# Changing a nanobody against a Thermococcus DUF835 protein

The target was a DUF835 domain-containing protein from Thermococcus.

Target sequence: MLFINSEDLLMGYSVFFSLPVVGLLRIGKMFKSFKEDNRVKVSLEPGGYLYPSLNLDPIFTLLKDRDILVIGRNAPLFEKYGIPALWISKVEKENTISPTDLVKLHYLAINSVTEDSVLILDGIEYLILENGFESVFKFLVHLKDHILMKKAIFIVVVDERALEKRHIFLLEREFERISPAY

Starting nanobody, numbered sequentially along the chain: QVQLQESGGGLVQAGESLRLSCAASGGTSSLKTMGWFRQAPGKEREFVASIFLIVGHTYAMDFVKGRFTISRDNSKNTLYLQMNSLKPEDTAVYYCAARKGPSIYGRVEDFDYWGQGTQVTVSS

All structures and binding effects described here were computed, not measured.

## Step 1. Lys32 to Arg and Tyr105 to Lys

Changing the binder's Lys32 to Arg and Tyr105 to Lys was predicted to strengthen binding, and this design became the incumbent, the base for further changes. In CDR1, Arg32 kept the hydrogen bond to the backbone of target Asn111. In CDR3, Lys105 still touched target Gly82 and added a hydrogen bond to the Lys64 backbone. Neither change could be credited alone.

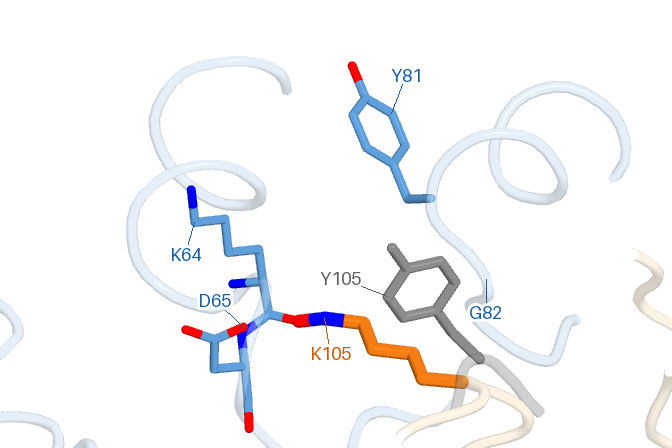
Tyr105 to Lys, with the old side chain gray, the new one orange, and target residues including Lys64 and Gly82 blue. Each close-up shows one of several predicted models, with close polar atoms joined by dashes; the text counts only contacts that most of the models share.

## Step 2. Tyr59 to Phe and Lys105 to Leu

With Tyr59 changed to Phe and Lys105 to Leu, the design ranked lower. Phe59, in CDR2, still lay against target Gly82. Leu105 lost the hydrogen bond to target Lys64, and binder Arg107 lost its salt bridge to target Asp65. The incumbent stayed.

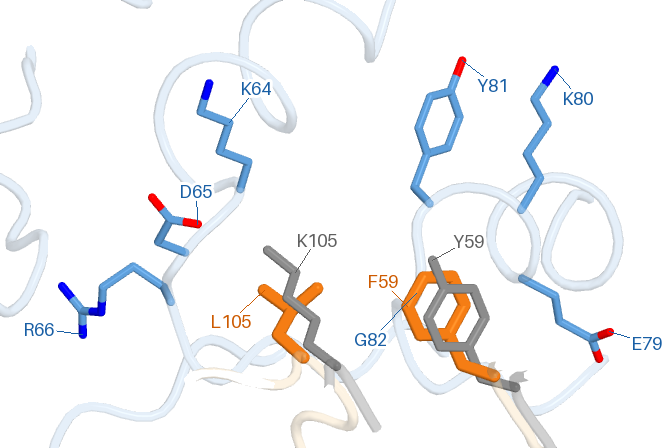
Tyr59 to Phe and Lys105 to Leu, with target Lys64, Asp65 and Gly82.

## Step 3. Pro102 to Arg and Lys105 to Asn

Pro102 to Arg with Lys105 to Asn gave a far poorer predicted binder, which was discarded. Pro102 had rested against target Asp67 and Leu69, and its ring may have stiffened CDR3. The variant could not be placed reliably, leaving its contacts unknown.

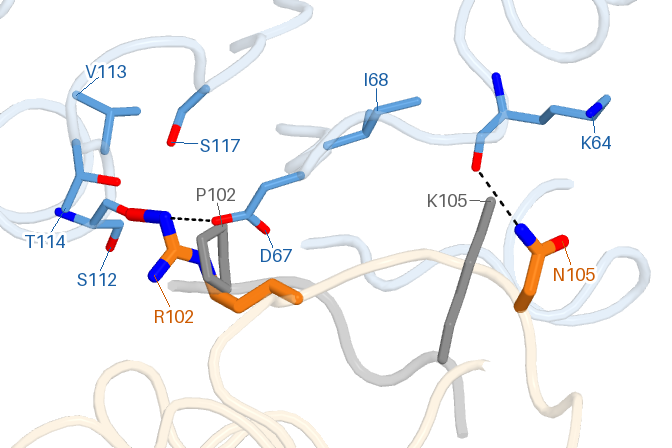
Pro102 to Arg and Lys105 to Asn, with target Lys64, Asp67 and Ser112.

## Step 4. Lys105 to Leu

On its own, Lys105 to Leu was predicted to weaken binding, so lysine stayed. Leucine preserved the contact with target Gly82, but its side chain could not donate a hydrogen bond to the Lys64 backbone. Losing that polar tip may also have mattered in step 2.

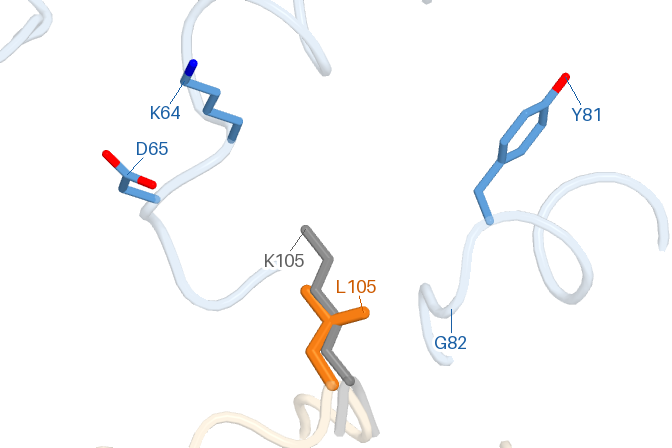
Lys105 to Leu beside target Lys64 and Gly82.

## Step 5. Phe52 to Ser

Changing Phe52 to Ser made binding far less likely, by the model, and was rejected. This CDR2 ring had contacted target Leu69, Pro84 and Ser112. No dependable pose emerged, but small, polar serine probably suited that largely nonpolar patch poorly.

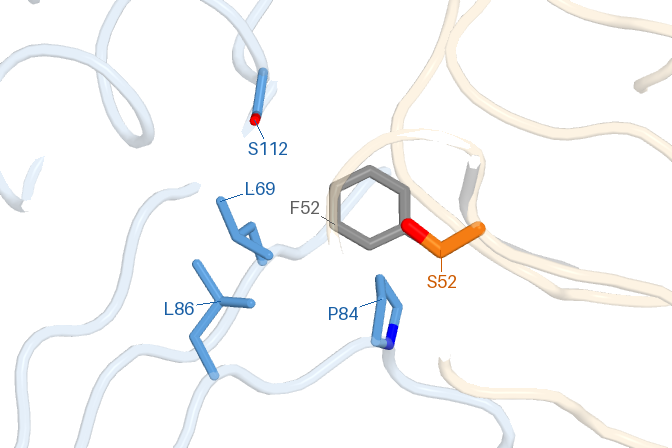
Phe52 to Ser, laid onto the earlier pose, with target Leu69, Pro84 and Ser112.

## Step 6. Val55 to Thr and Ile104 to Arg

The variant carrying Val55 to Thr and Ile104 to Arg ranked far lower and was dropped. Val55 had touched target Leu86 and Asn95, while Ile104 had met target Gly82 and Pro84. Either polar replacement could have disrupted this packing, although the new arrangement was too uncertain to tell.

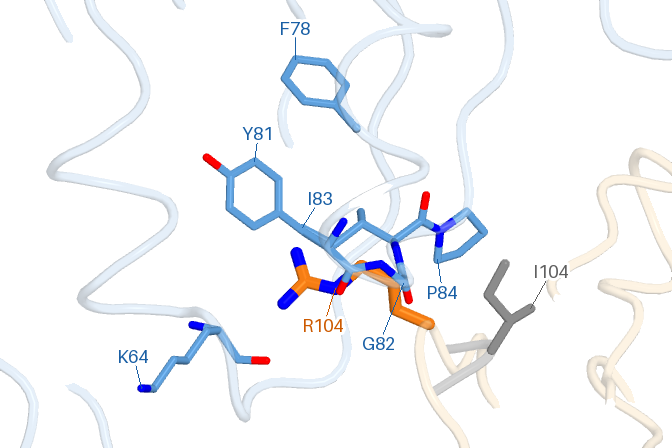
Ile104 to Arg, laid onto the earlier pose, with target Gly82 and Pro84.

## Step 7. Gly101 to Pro and Arg107 to Thr

Together, Gly101 to Pro and Arg107 to Thr were predicted to weaken binding greatly, and neither was kept. Arg107 had formed a salt bridge with target Asp65, which neutral threonine could not replace. Proline might also have strained CDR3 where glycine had grazed target Asp67 and Thr114. No reliable complex was available to check either idea.

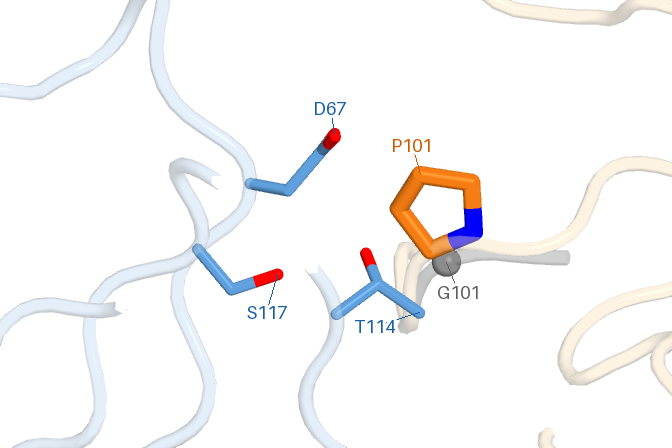
Gly101 to Pro near target Asp67 and Thr114.

## Step 8. Phe52 to Lys

Phe52 to Lys produced a far poorer predicted binder, leaving the incumbent in place. The variant's position was uncertain. Lysine was longer than the serine tried earlier, but burying its charge beside target Leu69 and Pro84 would probably have been costly.

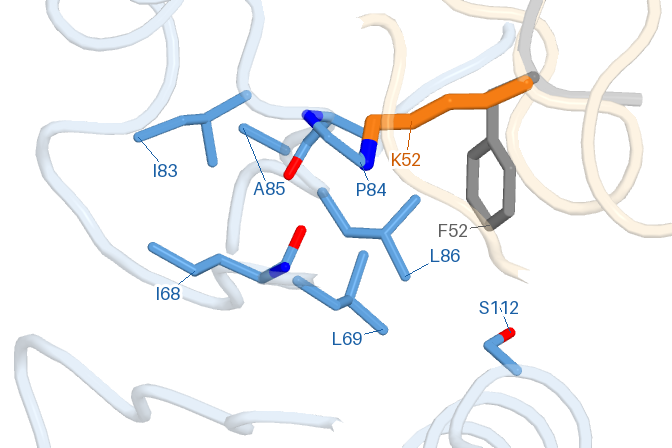
Phe52 to Lys, laid onto the earlier pose, with target Leu69, Pro84 and Leu86.

## Step 9. Arg32 to Ser and Gly56 to Arg

After Arg32 to Ser and Gly56 to Arg, the design was predicted to bind far worse and was set aside. Serine may have been too short to reach the backbone of target Asn111, or arginine too bulky where Gly56 had brushed target Glu94. Without a trustworthy pose, both remained conjectures.

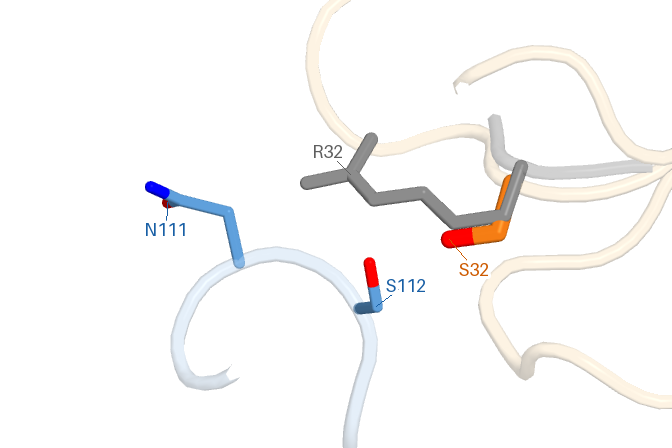
Arg32 to Ser beside target Asn111 and Ser112.

## Step 10. Gly101 to Arg

The single change Gly101 to Arg ranked far lower and was not retained. Despite the nearby negative charge of target Asp67, the variant found no convincing placement. Consistent with step 7, this position may have needed glycine's small size or backbone freedom.

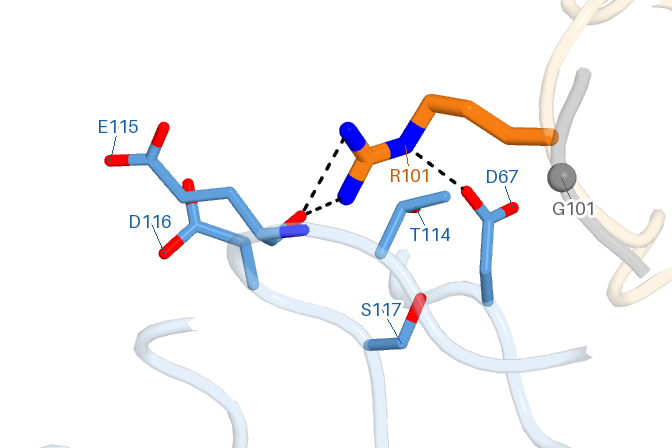
Gly101 to Arg near target Asp67, Thr114 and Asp116.

## Step 11. Ser103 to Lys and Ile104 to Leu

Ser103 to Lys with Ile104 to Leu gave a far better predicted binder, which became the incumbent. Ser103 had hydrogen-bonded to target Asp67 through its backbone, whereas lysine formed a salt bridge with that residue. Leu104 remained against target Gly82 and Pro84. Binder Lys105 traded its bond to target Lys64 for a backbone-to-backbone hydrogen bond with Gly82. Charge pairing plausibly helped, but this step did not separate the two changes.

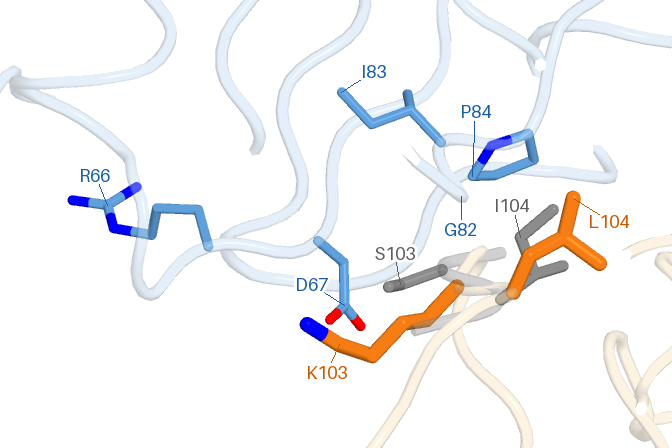
Ser103 to Lys and Ile104 to Leu, with target Asp67, Gly82 and Pro84.

## Step 12. Arg32 to Gln

Changing Arg32 to Gln left predicted binding about the same, so the incumbent kept arginine. Glutamine maintained the hydrogen bond to the backbone of target Asn111 and added one to that of Ser112. Donating a hydrogen bond therefore seemed more important here than carrying a charge.

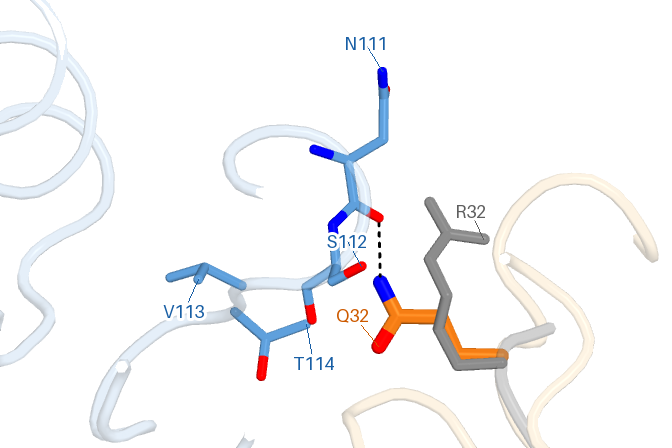
Arg32 to Gln beside target Asn111 and Ser112.

## Step 13. His57 to Phe and Lys103 to Arg

The design with His57 to Phe and Lys103 to Arg was predicted to bind worse and was not adopted. Arg103 preserved the salt bridge to target Asp67. Phe57, in CDR2, still touched target Pro84 but lacked the ring nitrogen for histidine's hydrogen bond to the Ala85 backbone, a possible cause of the decline.

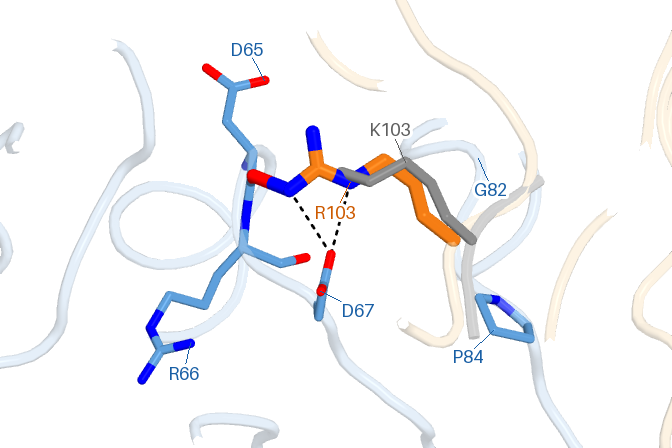
Lys103 to Arg near target Asp65 and Asp67.

## Step 14. Leu104 to Ala

Shortening Leu104 to Ala made the design less likely to bind, by the model, so leucine stayed. Alanine still reached target Gly82 and Pro84, but binder Phe52 and His57 both lost contact with that proline, and His57 lost its bond to target Ala85. The larger side chain may have helped seat CDR2.

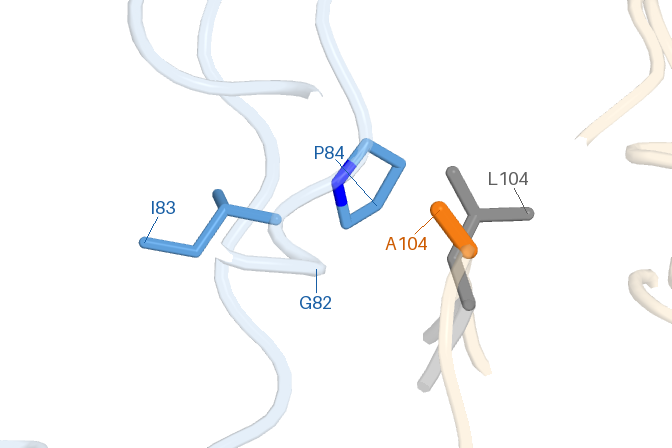
Leu104 to Ala beside target Gly82, Ile83 and Pro84.

## Step 15. His57 to Phe and Lys103 to Ser

Pairing His57 to Phe with Lys103 to Ser ranked far lower, and the incumbent held. The hydrogen bond to target Ala85 disappeared again, now along with position 103's salt bridge to target Asp67. This variant differed from that of step 13 only at position 103, so its steeper fall suggested that a positive side chain mattered there.

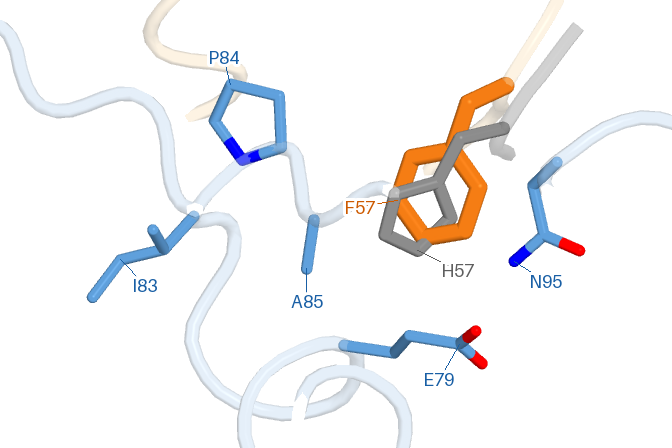
His57 to Phe near target Glu79, Pro84 and Ala85.

## Step 16. Phe52 to Val

Phe52 to Val was predicted to strengthen binding and was kept. Valine retained the contact with target Pro84 but gave up Leu69. Elsewhere, binder Ile54 gained contact with target Asn111, while binder Arg72 lost its salt bridge to target Glu94. These mixed shifts did not clearly explain the gain. Taken with serine and lysine, valine suggested that this position needed nonpolar character more than an aromatic ring.

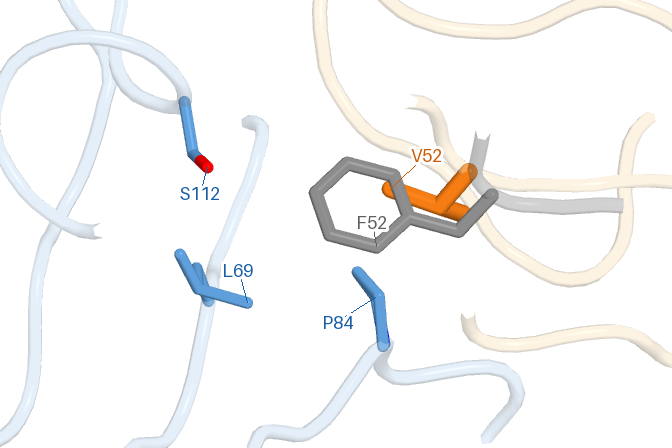
Phe52 to Val with target Leu69, Pro84 and Ser112.

## The final design and what the target favored

Step 16 gave the best design, which ranked far higher than the start. It carried Lys32 to Arg, Phe52 to Val, Ser103 to Lys, Ile104 to Leu and Tyr105 to Lys.

Final sequence: QVQLQESGGGLVQAGESLRLSCAASGGTSSLRTMGWFRQAPGKEREFVASIVLIVGHTYAMDFVKGRFTISRDNSKNTLYLQMNSLKPEDTAVYYCAARKGPKLKGRVEDFDYWGQGTQVTVSS

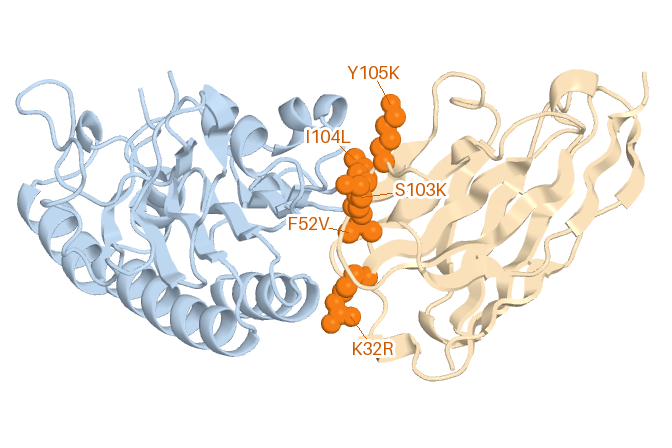
The final complex, with the target pale blue, the binder pale orange and the changed side chains as orange spheres.

The predictions favored nonpolar binder residues over the target's Leu69, Pro84, Leu86 and Leu108, supplied by Val52, Ile54, Val55 and Leu104. Around these, they favored side chains able to hydrogen-bond to the target's backbone: Arg or Gln at position 32 for Asn111, and probably His57 for Ala85.

Near target Asp67, positive charge appeared useful. Binder Arg99 formed a salt bridge there in the final model, with Pro102 packed alongside. Lysine was the preferred residue at binder positions 103 and 105, although neither was among that model's main contacts.

The predictions disfavored Ser or Lys at binder position 52, Arg at 101, Ala at 104 and Leu at 105. Replacing Val55, His57, Pro102 or Arg107 also looked risky, though each was changed only together with another residue.